Nanobody variants against the flagellar protein FliT

The target is FliT from Aneurinibacillus aneurinilyticus: MNDHVDKKQLLLSMKEETSAQLHAVHAENVDEFLHRVEKCERITKLIDQLDSMGNKSEPAEEKEIKHIIKDILELREQITPLLEPLREKLRQRSVIERKQTIIHQGYGEEDTYHPSIFFDKKN

The starting nanobody, numbered sequentially along the chain: QVQLVESGGGLVQPGGSLRLSCAASGIDFDISSAGWYRQAPGKQRELVARSRPSGRLIYADSVKGRFTISRDNDKSTVYLQMNSLKPEDTAVYYCNILYPRGSYMHFEYSWGQGTQVTVSS

Structure prediction before any mutation:
């Protein structure tokens, strides 16, 4: 058993990384934002692994876990309305990459990838 | 699967009142952020009010003092009490809920179908 990695600690790390996302969005720093999103995805996979093992938290720890989850949700709600400037920067970067790809296809070959990085899409 | 059932819209005279309800199922409502947006014809959808799970309430400036958002976690329902209604409040009102899915690390917005509020003499 890893004594330094449990669900509560993973969620606290998730909160820290989500706070860093908010800071990156305020700074309009696309690369930092993407970096922090990737960290959150890795933490999510670790939490999913712990949950699949069937371990049960004590009632008091479950209450703390819910508190952390509420904090993360409120951070994401603050981030979401600030994403448009970052989306615009990404659209401009993708346009530049497409123009370079068109030139390269005429004089060379390169694989182009344009991933979605924004996961709250109902608006 | 998540379902949102909105009710309480209708036609009302200026100065009147309406209460909107949005009942949610398929989610852990007590850790969800819930609120109301509205969209008038030809206009962009705008936030009206939001109830965060922390208890913090957010209101648009145009509705402060007239509208009150509340929630009942036991019934998984968010309410919007609309008083002193004006013709400018005429719009389709949408319930919106931000909630965790799966391991609580994937968050998703869901929207209601909308309920019409018409303020006309």
């Amino acid at each position: 058993m890893n004594d330094h990695v449990d669900k509560k600690q993973l969620l606290l790390s998730m909160k820290e990384e989500t706070s860093a996302q908010l800071h990156a969005v305020h700074a309009e720093n696309v690369d930092e934002f993407l970096h922090r999103v990737e960290k959150c995805e890795r933490i999510t996979k670790l939490i999913d692994q712990l949950d699949s093992m069937g371990n049960k938290s004590e009632p008091a720890e479950e209450k703390e876990i819910k508190h952390i989850i509420k904090d993360i949700l409120e951070l994401r709600e603050q981030i979401t309305p600030l994403l448009e400037p970052l989306r615009e920067k990404l659209r401009q970067r993708s346009v530049i990459e497409r123009k370079q790809t068109i030139i390269h296809q005429g004089y060379g070959e390169e694989d182009t990838y344009h991933p979605s990085i924004f996961f709250d899409k109902k608006n | 699967q998540v379902q949102l059932v909105e009710s309480g819209g209708g036609l009302v005279q200026p100065g009147g009142s309406l209460r909107l309800s949005c009942a949610a199922s398929g989610i852990d409502f007590d850790i969800s952020s819930a609120g109301w947006y509205r969209q008038a014809p030809g206009k962009q959808r705008e936030l009206v009010a939001r109830s965060r799970p922390s208890g913090r309430l957010i209101y648009a400036d145009s509705v402060k003092g007239r509208f009150t958002i509340s929630r009942d976690n036991d019934k998984s329902t968010v309410y919007l009490q609309m008083n002193s209604l004006k013709p400018e409040d005429t719009a389709v009102y949408y319930c919106n809920i931000l909630y965790p899915r799966g391991s609580y690390m994937h968050f998703e917005y869901s929207w209601g179908q909308g309920t019409q509020v018409t303020v006309s003499s």

All structures and binding changes here are computational predictions, not measurements.

1. M105→V is predicted to bind more strongly than the starting design. In CDR3, the methionine reaches target L11, M14, T44, I47 and I72, while valine keeps only M14, T44 and I47. The pose shifts, and binder R52 moves its salt bridge from target E77 to E74. The shorter side chain may let the loop seat better, and V105 is carried forward.

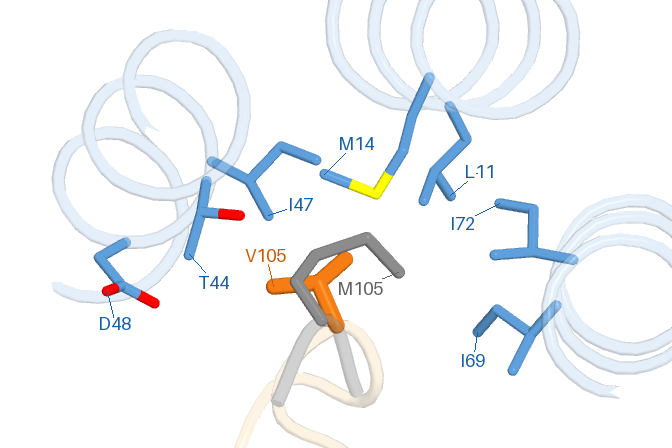
M105→V near target M14, T44 and I47, with the old side chain gray, the new one orange and target residues blue. Dashes in these pictures mark polar contacts in a single prediction; the discussion ignores those that don't recur across predictions.

2. My expectation is that D28→P leaves binding about unchanged. Proline gives up the CDR1 salt bridge to target K66, but binder D30 picks up that lysine, which probably compensates. The running best keeps D28.

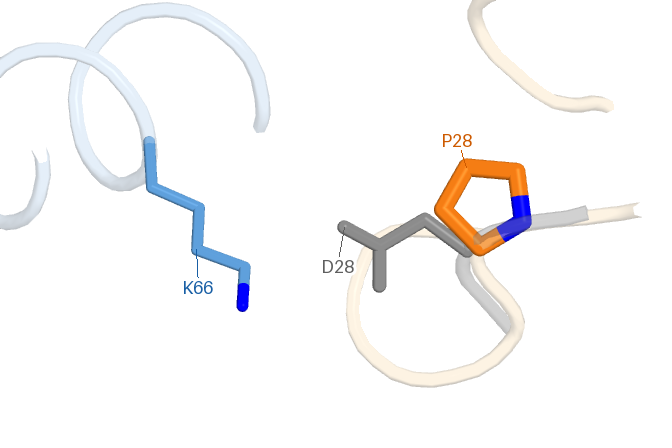
D28→P beside target K66.

3. I31→L + R52→I strengthens predicted binding. In CDR1, leucine packs against target K66 as well as K70. In CDR2, isoleucine stays against target E77 but gives up E74, whose salt bridge passes to binder R56 as the pose shifts. Either mutation could be responsible, and both are carried forward.

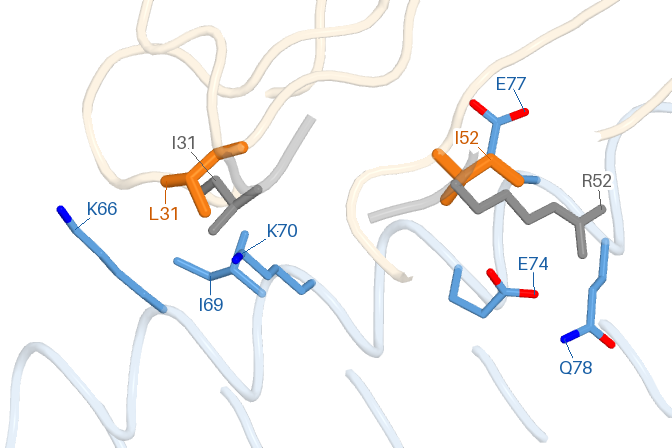
I31→L + R52→I with target K66, K70, E74 and E77.

4. With S33→A, the binder is expected to bind far more weakly than the running best. The CDR1 serine donates a hydrogen bond to target E77, whereas alanine only rests against L73 and E77. In this setting, the carboxylate seems to need its polar partner.

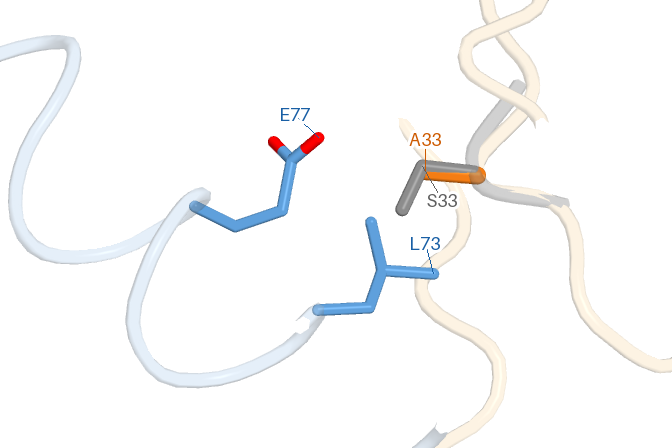
S33→A with target L73 and E77.

5. My prediction is that S33→M + I52→L + P53→R + F107→N weakens binding greatly. The nanobody adopts a different pose, with M33 against target E77 and E110, R53 salt-bridged to E77, and L52 hardly in contact. In CDR3, asparagine loses the phenylalanine's packing on target I69, I72, L73 and R76. That loss is a plausible cause, though no mutation is isolated.

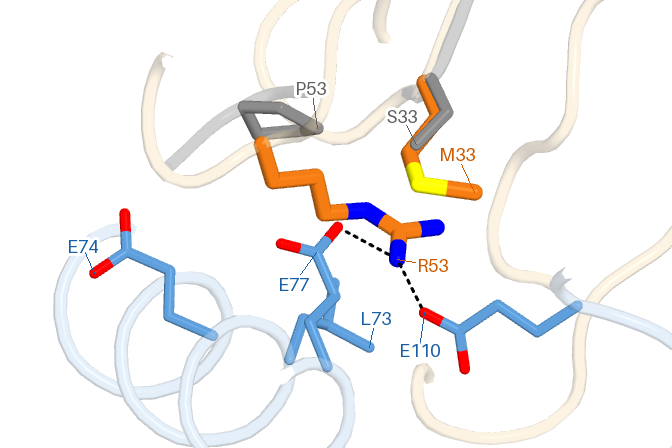
P53→R and S33→M near target L73, E74, E77 and E110, with the old binder laid onto the new pose.

6. S103→F + Y104→F sharply weakens modelled binding. Position 104 packs on target I69 with either ring, but 103 trades a hydrogen bond to target D48 for contact with D51. I suspect a bulky nonpolar ring is a poor neighbour for these aspartates, although the two mutations cannot be separated.

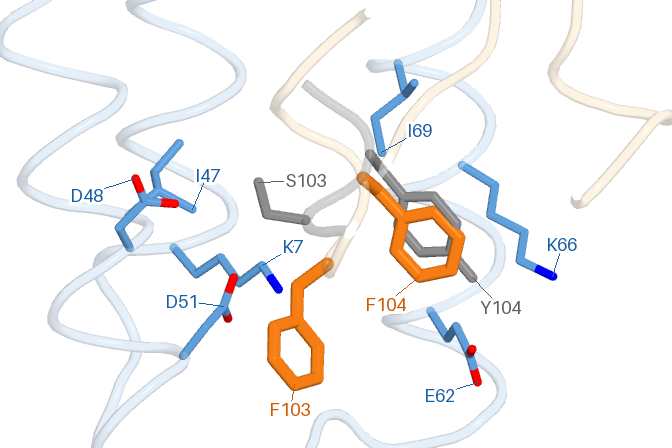
S103→F + Y104→F with target D48, D51 and I69.

7. The variant L31→I + I52→R + P100→G + V105→M is computed to bind far more weakly than the running best. Three mutations restore starting residues: I31 still meets target K66 and K70, R52 bridges E74 and E77, and M105 spreads across its hydrophobic patch again. Neither proline nor glycine at 100 makes steady contact, so the contacts explain little. Undoing earlier gains and loosening CDR3 may both contribute.

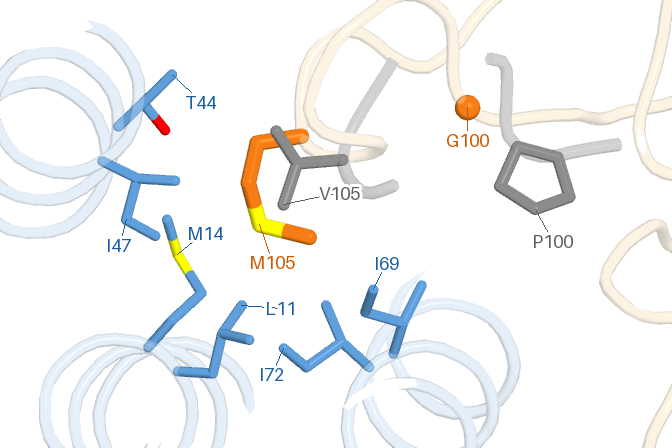
V105→M and P100→G, with target L11, M14, T44, I47, I69 and I72.

8. I expect L31→N + S103→D to weaken binding greatly. No reliable pose emerges, so the new contacts are unknown. Chemically, asparagine replaces a hydrophobic group lying along target K66 and K70, and aspartate puts a negative charge where serine hydrogen-bonded to target D48.

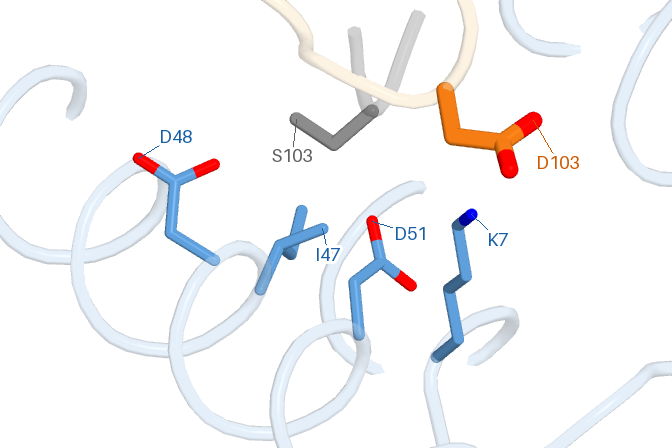
S103→D near target D48 and D51, with the variant laid onto the earlier design's pose.

9. L98→Y + Y104→D strengthens predicted binding. In CDR3, tyrosine keeps leucine's contact with target L73 and adds a hydrogen bond to R76. Aspartate stays against target I69 and gains a salt bridge to K7. The pose shifts, bringing binder P100 onto target I69. Both new polar contacts could help, and the pair is carried forward.

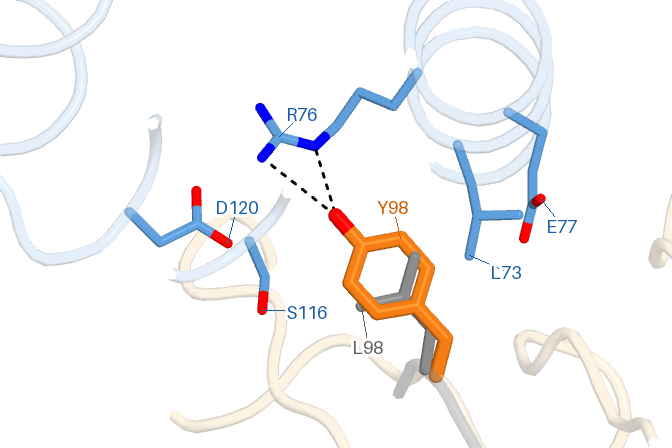
L98→Y with target L73, R76 and E77.

10. With S33→A + S103→G, predicted binding is weaker than for the running best. Two hydroxyls go, taking the hydrogen bonds to target E77 and D48 with them. Alanine only grazes target L73 and E77, and glycine makes no lasting contact, so little replaces either bond.

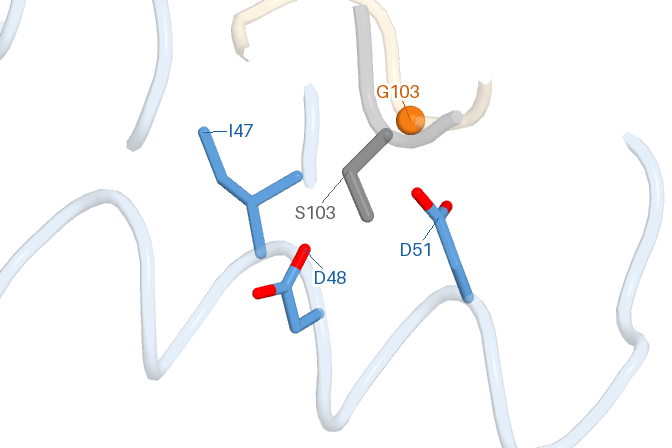
S103→G with target I47, D48 and D51.

11. My expectation is that Y98→V weakens binding greatly. Valine cannot hydrogen-bond to target R76 and scarcely reaches L73. The pose shifts and binder P100 leaves target I69, suggesting that the tyrosine helps hold this version of CDR3 in place.

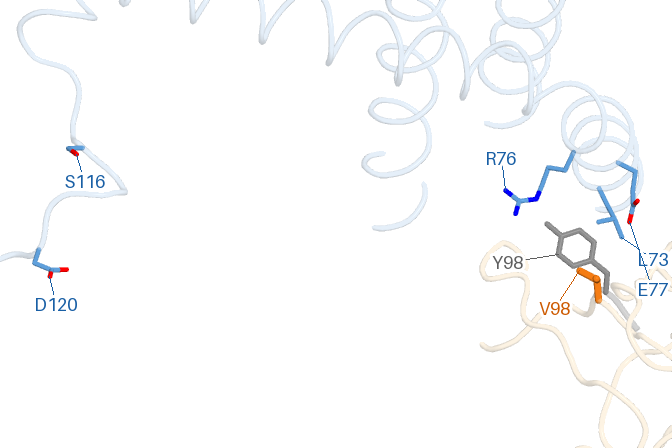
Y98→V with target L73 and R76.

12. R56→F + Y98→W + S103→D + Y109→D greatly weakens computed binding, and no dependable pose is found. The replaced residues supplied a salt bridge to target E74, hydrogen bonds to R76 and D48, and packing on H114, respectively. With so much disturbed, I cannot blame any one mutation.

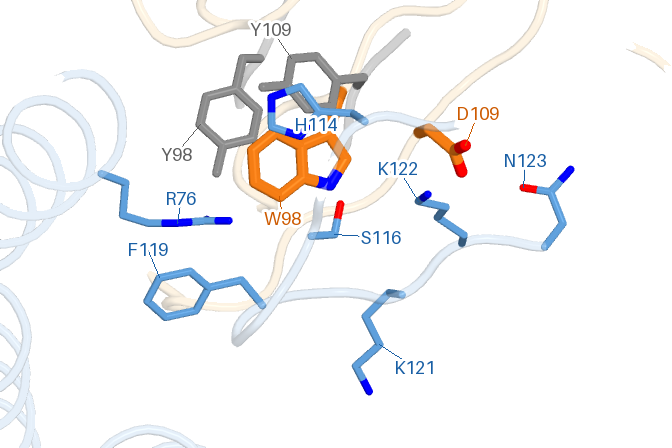
Y98→W and Y109→D near target R76, H114 and F119.

13. The variant S33→A + I52→R + Y98→V + D104→Y is predicted to bind more strongly than the running best. In a shifted pose, A33 packs on target E77, and R52 lies along E74, E77 and Q78, taking the E74 salt bridge from binder R56. V98 loses the bond to target R76 but packs on L73 and F119, while Y104 keeps target I69 and loses the K7 salt bridge. Binder S54 and framework R45 gain backbone hydrogen bonds to target E74 and Y113, respectively. S33→A and Y98→V were each costly alone, so their effects appear to depend on their neighbours and the pose. All four are carried forward.

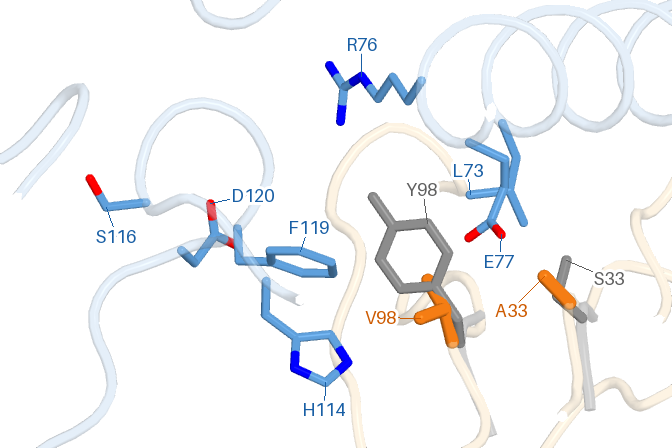
Y98→V and S33→A with target L73, R76, E77 and F119.

14. I expect D28→A to weaken binding. The salt bridge to target K66 disappears, and unlike with proline, binder D30 does not step in. More distant bonds to target Y113 and H114 also go, so the aspartate may help steady the whole pose.

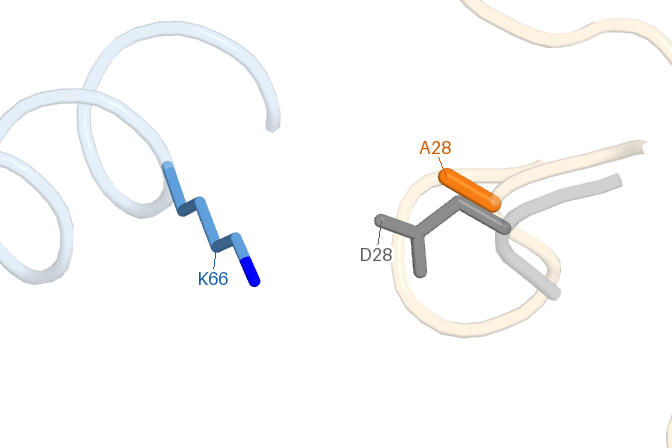
D28→A beside target K66.

15. D30→Y + L31→Y + N96→S + S103→H sharply weakens predicted binding, leaving no trustworthy pose. Two large rings enter CDR1 near target K66 and K70, and CDR3 loses the residues that hydrogen-bond to target H114, K7 and D51. Crowding or lost bonds could each explain the result.

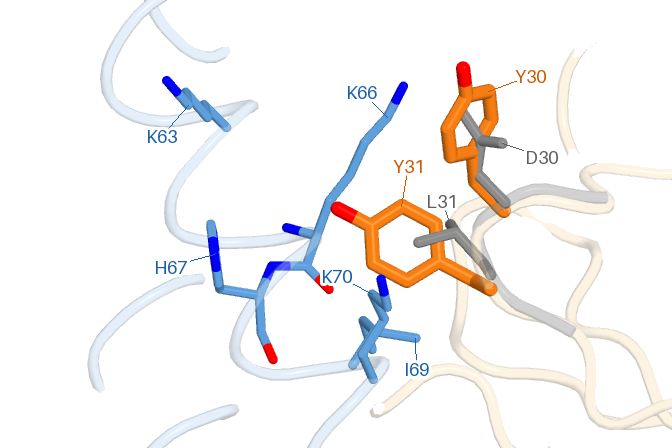
L31→Y and D30→Y near target K66 and K70, with the variant laid onto the earlier design's pose.

16. With S103→D alone, the binder is expected to bind far more weakly than the running best. The backbone hydrogen bond to target K7 survives, but the serine's bond to D51 is lost and the new carboxylate sits close to D48. Binder H106 also loses its bond to target D120. Charge repulsion is the likely cause, and may have contributed in variants 8 and 12.

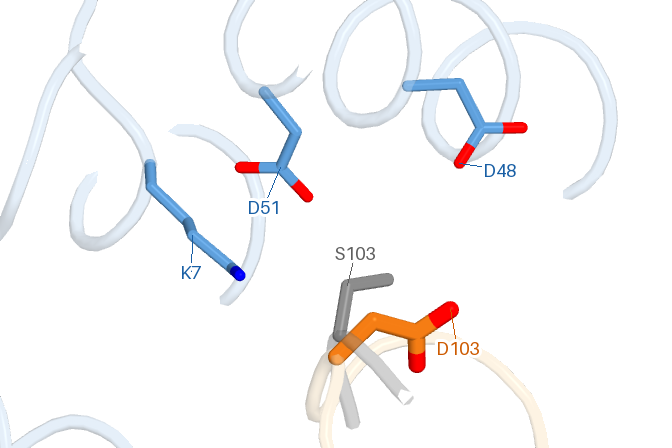
S103→D with target K7, D48 and D51.

17. My prediction is that N96→H weakens binding. At the base of CDR3, asparagine hydrogen-bonds to target H114, whereas histidine finds no stable partner. Binder Y37 and R45 lose target Y113, and V98 loses F119, as though the larger ring unsettles this target loop.

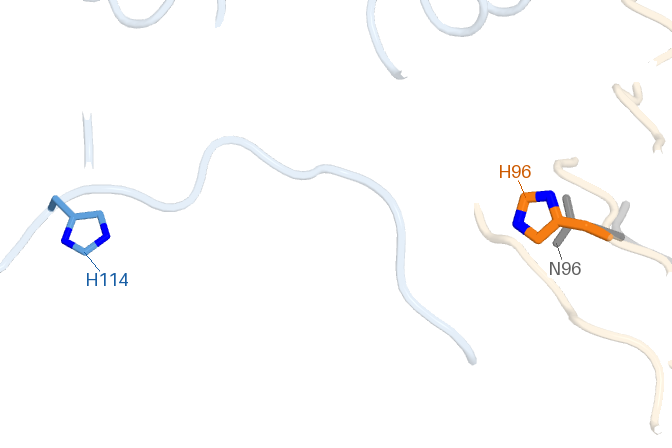
N96→H beside target H114.

18. F107→W + E108→G greatly weakens modelled binding. Tryptophan keeps target L73, R76 and F119 but exchanges I69 for I72, and glycine removes a marginal contact with F119. Binder R45, N96 and V98 lose contacts with target Y113, H114 and L73, respectively. A bulkier ring or a more flexible backbone could be displacing CDR3.

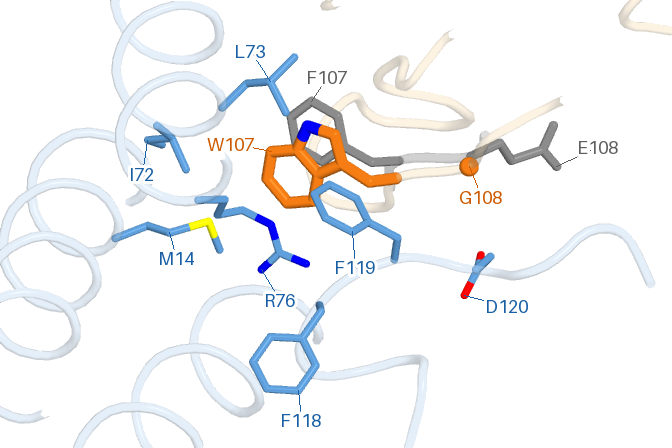
F107→W + E108→G with target I72, L73, R76 and F119.

The best design overall is variant 13, predicted to bind far more strongly than the start, with a confidently modelled interface. Its net mutations are I31→L + S33→A + L98→V + M105→V: QVQLVESGGGLVQPGGSLRLSCAASGIDFDLSAAGWYRQAPGKQRELVARSRPSGRLIYADSVKGRFTISRDNDKSTVYLQMNSLKPEDTAVYYCNIVYPRGSYVHFEYSWGQGTQVTVSS

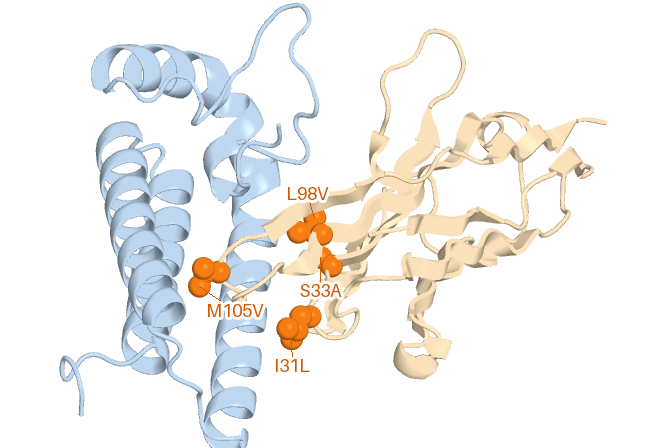
The final complex, with the target pale blue, the binder pale orange and side chains that differ from the start as orange spheres.

The predictions favor a binder that lays hydrophobic side chains along FliT's helices and matches the charges around them. Binder F107, V98, P100 and Y104 cover target I69, L73 and F119, and valine is preferred to methionine at 105, against target T44 and I47. Target K66 suits a nearby carboxylate, here binder D28, with L31 packed alongside. Acidic target E74 and E77 suit binder R50, R52 and the S54 hydroxyl. Near target D48 and D51, the favored residue at binder 103 is a small, neutral hydrogen-bond donor, serine. Binder N96, Y37, R45, Y109 and W111 hold the target loop at Y113 and H114.

The predictions argue against a negative charge at binder 103, histidine at 96, and dropping the K66 salt bridge without a replacement. Bulky residues at 103 and replacements for F107 also fared poorly, though only in combinations. Positions 33 and 98 are best judged together with their neighbours, since alanine and valine there were favored only as part of a joint change.